# Questions about a small binder for a YceI-family protein

## The starting design

Q: What is the target, and what is the first binder?

A: The target is the polyisoprenoid-binding protein YceI from Ornithinimicrobium cerasi; the sequence shown may be one domain of it. The binder is a minibinder of 65 residues. Every structure and every change in binding described here is computed by a model; none has been measured at the bench.

Target sequence: MTLFDPSMSGEWRFDPAHTRVGFSARHAMVTTVRGTFKEVSGVIRVDAEEVSRSSVEVVIQAASVDTYNAQRDEHLRSVDFFDVETYPEIRFVSSTVDEVEEDNFMVVGDLTIKSTTKQVAIPIALLGIQRDPMGNLRAGFEATRRLNRKEFGLHWNMPLDKGGVLVSEKVSLEFEISAIKTEDADQAS

Starting binder: GDEEEYQELYKKLNPEERRLFLMYLQEKEDYEEDDYGGDGDDDEDLERFFALFYFYLKQKAAANQ

Q: How does the starting design sit on the target?

A: It uses two helices, called helix 2 and helix 3, mostly against target strands. Helix 3 brings the greasy side chains. F49 rests on the target's P123 and R145, L52 on V100 and E101, F53 on M106 and A121, F55 on V100, and Y56 on D98, M106 and V108. Charged pairs surround them: the binder's R48 with the target's E101, K60 with D98, E27 with R145, and D30 and D34 with K170. L20 and E16 of helix 2 lie against Q119, L20 also reaching V108, and L46 covers R146. All edits below are to the binder, and each step starts from the running best.

## Helix 3 over P123, V100 and E101

Q: What do F49L and L52I do together? F49 covers the target's P123 and R145, while L52 sits on V100 and E101.

A: The modelled interface deteriorates, and the starting design stays the running best. The variant has no reliably placed pose, so its new contacts cannot be read. A likely factor is that leucine at 49 lacks the flat aromatic ring of phenylalanine; L52I changes shape more than size.

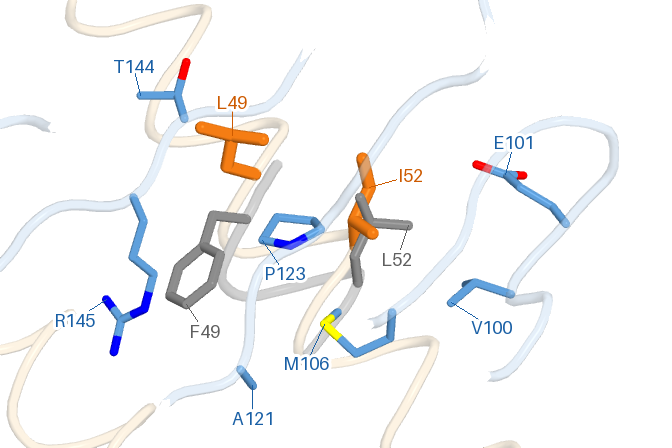
Binder edits F49L and L52I near the target's V100, E101, M106, P123 and R145, with the old side chains gray, the new ones orange and the target's residues blue. Only one of the repeated predictions is pictured each time, with dashes for its possible hydrogen bonds; the discussion ignores those that don't recur across predictions.

Q: What if F49L comes instead with E16L and R48L? E16 lies against the target's Q119, and R48 forms a salt bridge with E101.

A: Predicted affinity decreases, so nothing is carried forward. The model again gives no dependable placement. Leucine has no charge with which to answer the target's E101, which probably hurts at 48, but the three edits cannot be separated.

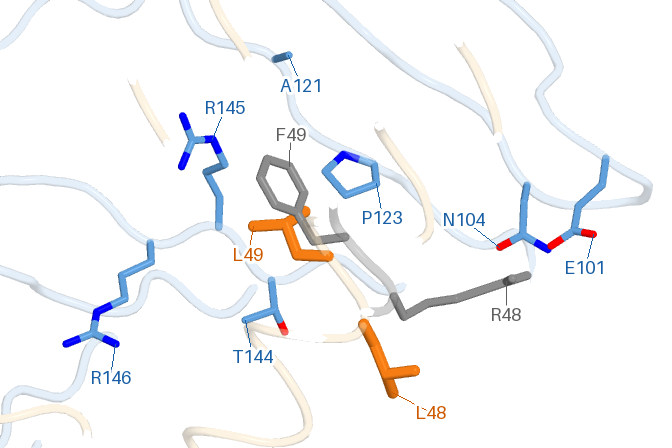
Binder edits F49L and R48L near the target's E101, P123, R145 and R146.

## Charged and greasy positions along helix 2

Q: How does the design respond to E27D and K60Y? E27 pairs with the target's R145, and K60, at the far end of helix 3, pairs with D98.

A: This step is expected to reduce affinity, and the running best is unchanged. No trustworthy pose shows where the new side chains go. E27D keeps its negative charge on a shorter side chain, whereas K60Y gives up the positive charge facing D98, perhaps the costlier change.

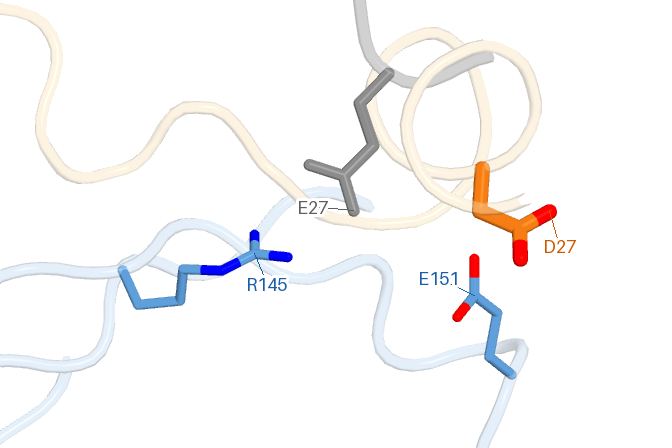
Binder edit E27D, laid onto the earlier design's pose, near the target's R145 and E151.

Q: What follows from E16Y, L20S and D30W? E16 touches the target's Q119, L20 rests on V108 and Q119, and D30 forms a salt bridge with K170.

A: The modelled interface deteriorates and the three edits are dropped. Their contacts remain unresolved. Serine is small and polar where leucine met V108, and tryptophan has no charge to offer K170; either loss could contribute.

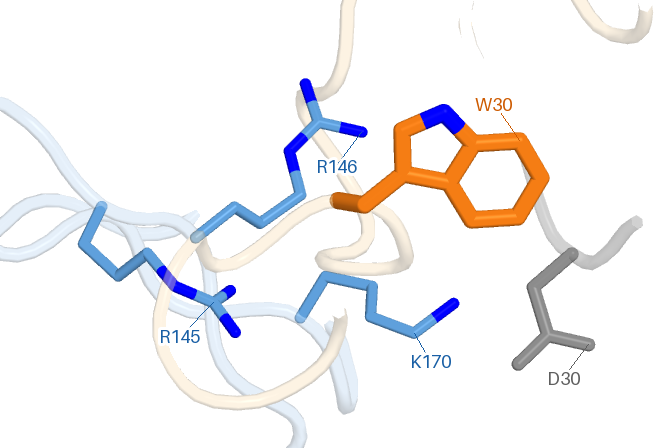
Binder edit D30W, laid onto the earlier design's pose, near the target's R145, R146 and K170.

Q: Can M23K, E27H and L52Q be accommodated? M23 makes only slight contact with the target's Q119 and R145, E27 pairs with R145, and L52 covers V100 and E101.

A: Predicted affinity decreases, leaving the starting design in place. The variant's pose is too uncertain to interpret. One plausible reason is L52Q, which puts a polar side chain against greasy V100.

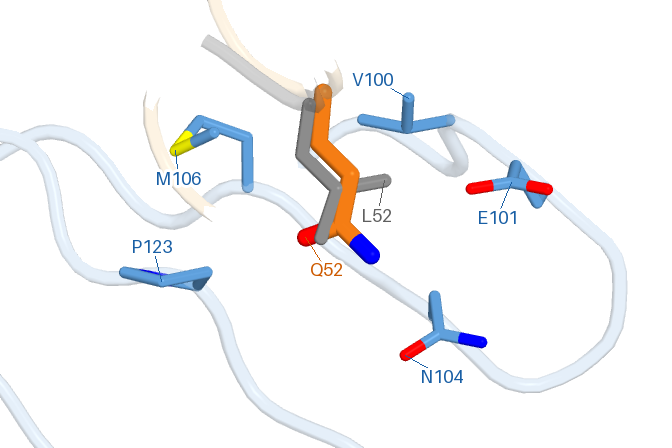
Binder edit L52Q, laid onto the earlier design's pose, near the target's V100, E101, M106 and P123.

Q: And M23S, E27N and R48H? M23 grazes the target's Q119 and R145, E27 pairs with R145, and R48 pairs with E101.

A: Here too the modelled interface deteriorates, and the running best stands. The new contacts cannot be trusted. E27N removes a full negative charge near R145, and histidine is a weaker positive partner for E101 than arginine, so weaker charge pairing is a reasonable inference.

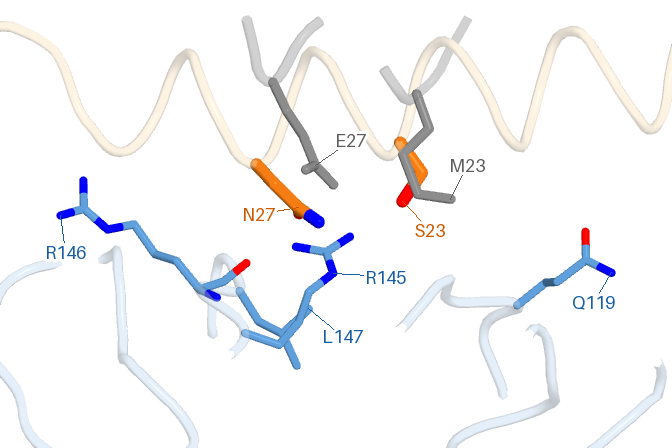
Binder edits M23S and E27N, laid onto the earlier design's pose, near the target's Q119, R145 and R146.

Q: What happens with E16Q, L20K and L46E? E16 lies on the target's Q119, L20 on V108 and Q119, and L46 on R146.

A: The combination is expected to reduce affinity and is not kept. Again the model commits to no clear pose. L20K may be the main burden, since it places a charge where a greasy side chain met V108. That leaves L46E, an acid near the target's arginines, untested on its own.

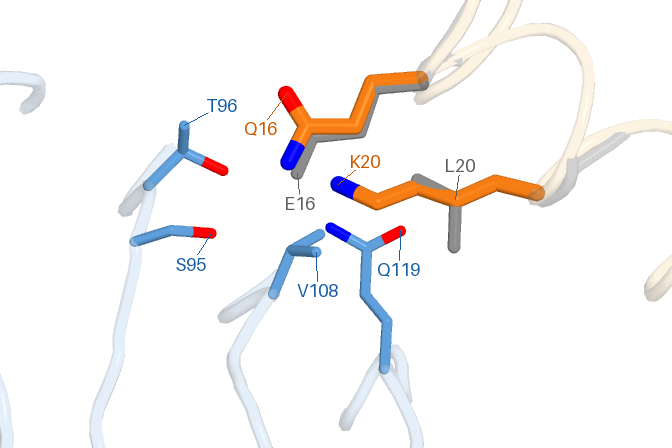
Binder edits E16Q and L20K, laid onto the earlier design's pose, near the target's T96, V108 and Q119.

Q: What do L20F and Y56D do? L20 touches the target's V108 and Q119; Y56 covers D98, M106 and V108.

A: Predicted affinity decreases, and both edits are set aside. Their placement is unclear. Y56D brings a negative charge towards the target's own D98 and strips a large ring from M106 and V108, so repulsion and lost packing are both likely.

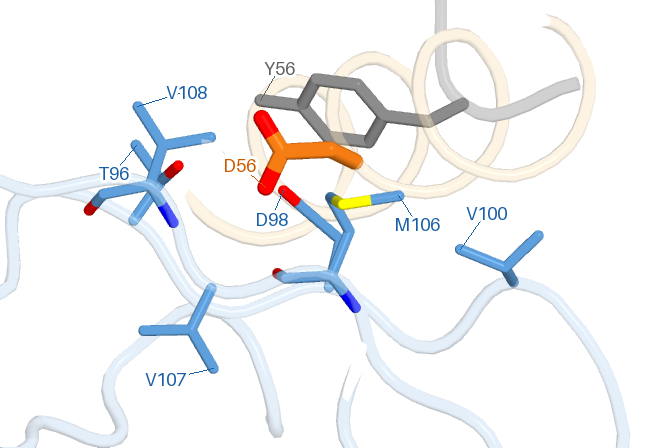
Binder edit Y56D, laid onto the earlier design's pose, near the target's D98, V100, M106 and V108.

Q: Does helix 2 tolerate E16N, L20M and E27W? E16 rests on the target's Q119, L20 on V108 and Q119, and E27 pairs with R145.

A: The modelled interface deteriorates; the starting design remains the running best. No contact of the variant can be read with confidence. L20M is a mild swap between greasy side chains, so the loss of E27's charge opposite R145 is the more likely problem, though this step does not isolate it.

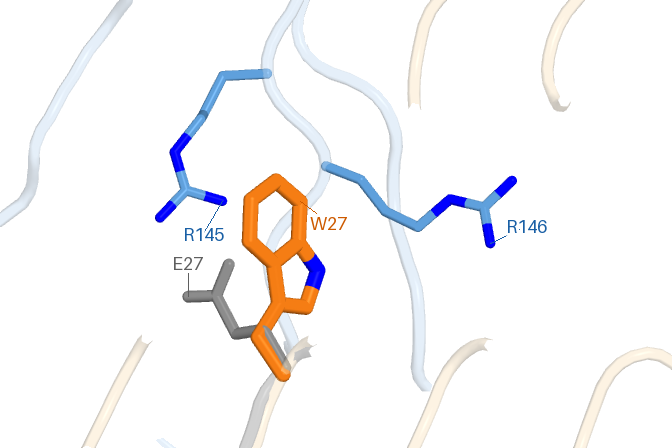
Binder edit E27W, laid onto the earlier design's pose, near the target's R145 and R146.

## Helix 3 beside V100 and E101

Q: What changes with D45R and F55K? D45 has no steady contact with the target, and F55 rests on V100.

A: The modelled interface improves greatly, and both edits are carried forward into a new running best. K55 still covers the target's V100 and now forms a salt bridge with E101, while R45 only brushes T144 and E174. The added charge pair at 55 is a natural explanation, although the two edits arrive together and the credit is shared.

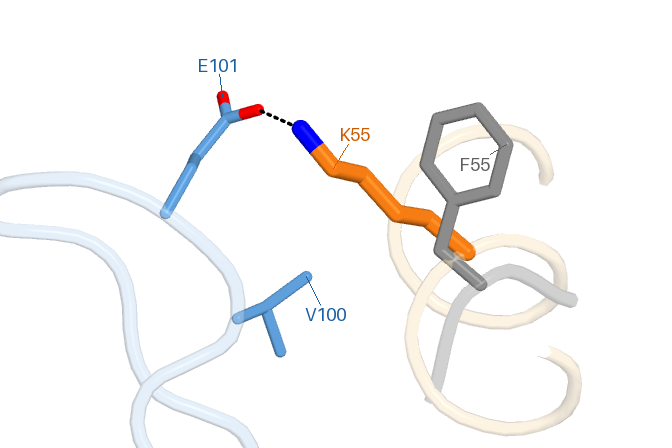
Binder edit F55K near the target's V100 and E101.

Q: What if D34S, K55V and Y56F are made in this running best? D34 now pairs with the target's R146, K55 covers V100 and pairs with E101, and Y56 lies on D98, V100 and M106.

A: Predicted affinity decreases sharply, and the running best is kept. S34 has no steady contact and V55 just grazes V100. F56 keeps its neighbours and adds V108. Elsewhere, Q59 no longer hydrogen-bonds to the backbone of V100. Two lost salt bridges probably weigh more than the small gain at 56.

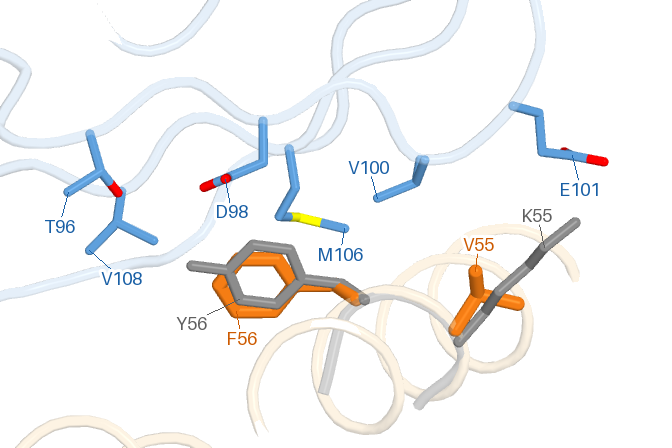
Binder edits K55V and Y56F near the target's D98, V100, E101, M106 and V108.

Q: How do R45E and Q59V fare? R45 brushes the target's T144 and E174; the side chain of Q59 lies on V100 and hydrogen-bonds to its backbone.

A: This pair is expected to reduce affinity, so neither edit is retained. E45 keeps only a light touch on T144, and V59 only grazes E99 and V100. Valine's side chain cannot form hydrogen bonds, which may explain part of the loss.

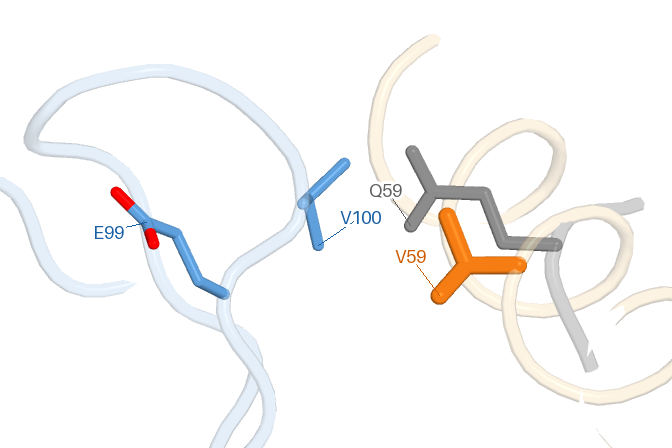
Binder edit Q59V near the target's E99 and V100.

## Position 56 and its surroundings

Q: What do D30E, D35R and Y56M bring? D30 makes slight contact with the target's K170, D35 touches nothing steadily, and Y56 lies on D98, V100 and M106.

A: The modelled interface improves, and all three edits join the running best. M56 covers the same three residues as the tyrosine did, R35 still has no steady contact, and E30 sits near the target's E151, a like charge that should not help. The gains appear elsewhere: M23 settles on Q119, D42 pairs with R146, and F49 reaches M106. The edited positions' own contacts do not explain the improvement.

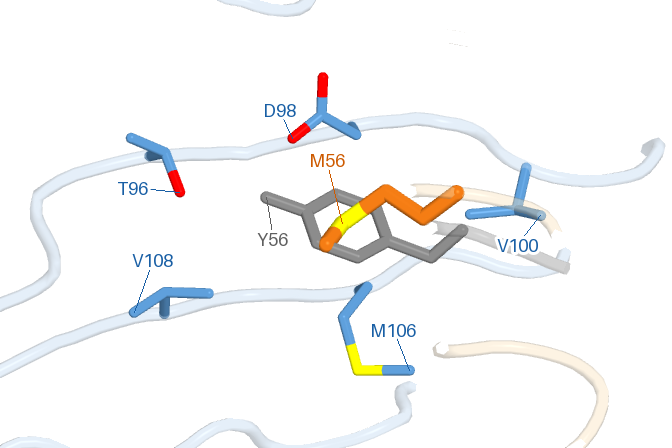
Binder edit Y56M near the target's D98, V100, M106 and V108.

Q: What is the effect of L46W, F53L and M56R? L46 covers the target's R146, F53 lies on M106 and A121, and M56 on D98, V100 and M106.

A: Predicted affinity decreases by a large margin, and the running best holds. R56 gains a hydrogen bond to the target's T96 and a salt bridge with D98, and W46 stays on R146. Against that, L53 no longer covers A121, and packing is lost from L20 on V108, M23 on Q119 and K55 on E101. The smaller side chain at 53 may contribute; new polar contacts do not make up the difference.

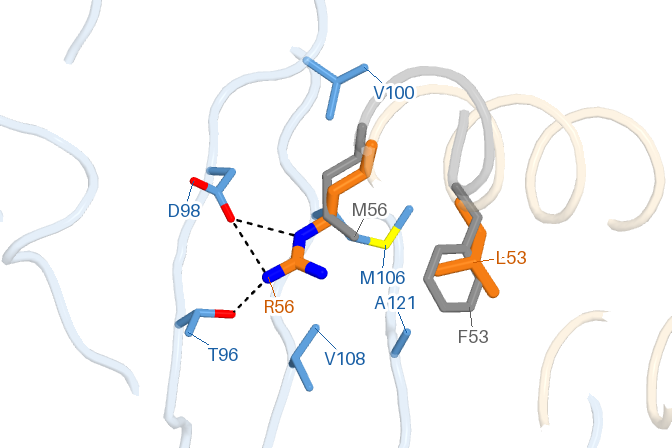
Binder edits F53L and M56R near the target's T96, D98, V100, M106 and A121.

Q: What about D42N with F49L? D42 pairs with the target's R146, and F49 now covers M106, A121, P123 and R145.

A: The modelled interface deteriorates severely, and the step is rejected. N42 has no steady contact, and L49 holds on to P123 alone. The loss of a charge and of a broad aromatic surface both fit, with no way to divide the blame.

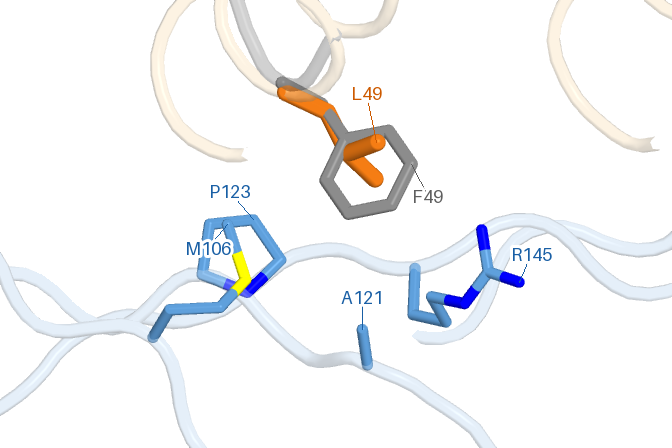
Binder edit F49L near the target's M106, A121, P123 and R145.

## The arginine edge: R145, R146 and nearby E151

Q: How does the design take E27R, G38L and L46E? E27 pairs with the target's R145, G38, in the loop between the helices, has no steady contact, and L46 covers R146.

A: Predicted affinity increases, and the three edits are carried forward. R27 pairs with the target's E151, L38 rests on R146, and E46 pairs with R145 while still covering R146. The salt bridge from D42 to R146 is lost. Charges better matched to the target's are the likely reason, shared among edits that were not separated.

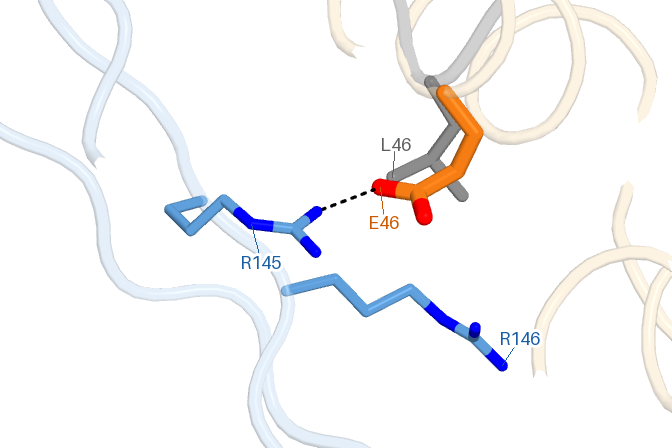
Binder edit L46E near the target's R145 and R146.

Q: What do D2T, F49M and Y54F do? F49 covers the target's M106, A121, P123 and R145, while D2 and Y54 have no steady contact.

A: The modelled interface deteriorates greatly, so the running best stays. M49 keeps only P123. T2 and F54 remain without steady contacts, R27 ends up close to the like-charged R145, and E46 loses its salt bridge there. Methionine lacks the aromatic ring, which may be why so much of 49's coverage disappears.

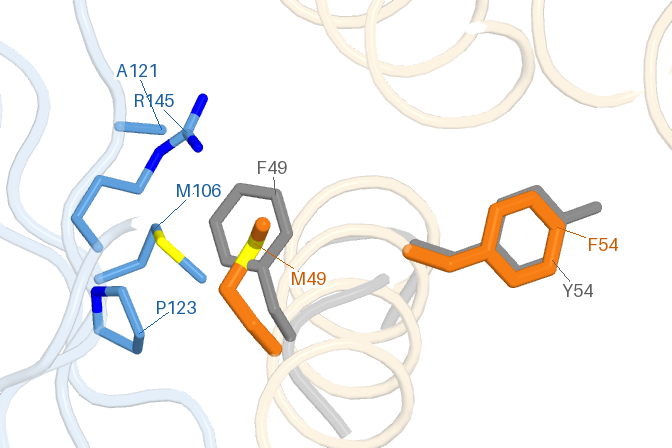
Binder edits F49M and Y54F near the target's M106, A121, P123 and R145.

Q: And D34E with F53W? D34 pairs with the target's R146 and K170, and F53 lies on M106 and A121.

A: This step is expected to reduce affinity and is not kept. E34 preserves both salt bridges, but W53 touches only A121. The larger tryptophan may fit less well beside M106, though the edits were made together.

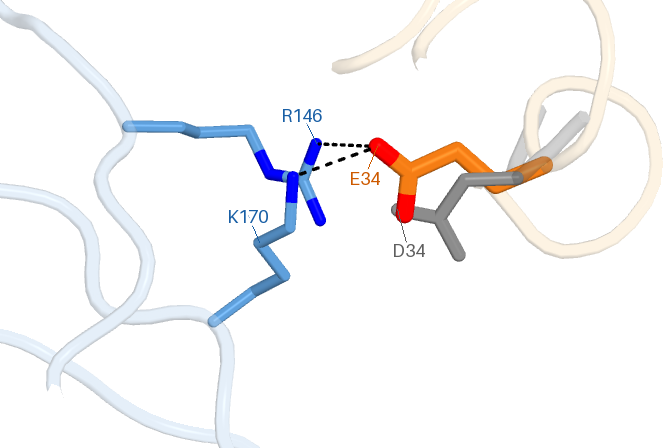
Binder edit D34E near the target's R146 and K170.

## The final design

Q: Which design stands at the end?

A: The overall best is the running best that took in E27R, G38L and L46E. It also carries D45R, F55K, D30E, D35R and Y56M, and its modelled interface is far better than that of the starting design.

Final binder: GDEEEYQELYKKLNPEERRLFLMYLQRKEEYEEDRYGLDGDDDEREERFFALFYKMLKQKAAANQ

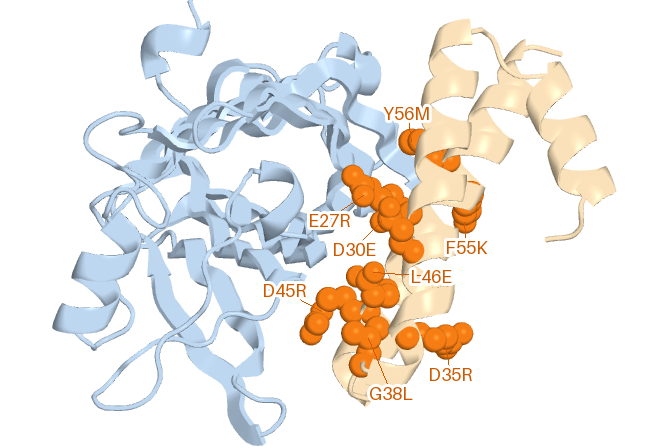
The whole final complex, with the target pale blue, the binder pale orange and the side chains that differ from the start shown as orange spheres.

## What this target wants from a binder

Q: Which positions carry the interface, and what should each hold?

A: The predictions favor a greasy core on helix 3. Position 49 favors phenylalanine: leucine and methionine both appear only in weaker variants, and wherever their contacts can be read, only P123 is still covered. Phenylalanine at 53 spans M106 and A121, while leucine and tryptophan each keep just one of them. Leucine at 52 covers V100, E101 and M106. Methionine at 56 suits D98, V100 and M106. Since other edits accompany every one of these swaps, each preference is a tendency, not a proof.

Around that core, the predictions favor opposite charges. Lysine at 55 and 60 answers the target's E101 and D98, arginine at 27 answers E151, and acids at 34 and 46 answer K170, R146 and R145. Context matters: L46E appears in a weaker variant as well as a stronger one. Glutamine at 59 is favored for its hydrogen bond to the backbone of V100. On helix 2, leucine at 20 and methionine at 23 supply packing on V108 and Q119, and L38 adds cover over R146.

Q: What is best avoided?

A: The predictions speak against shrinking the aromatic side chain at 49, against an acid at 56 beside the target's D98, and against uncharged side chains at 34 or 55. New polar contacts should not be bought with lost packing, as M56R suggests. The benefit of the step with D30E and D35R remains unexplained, so those two positions offer no firm rule.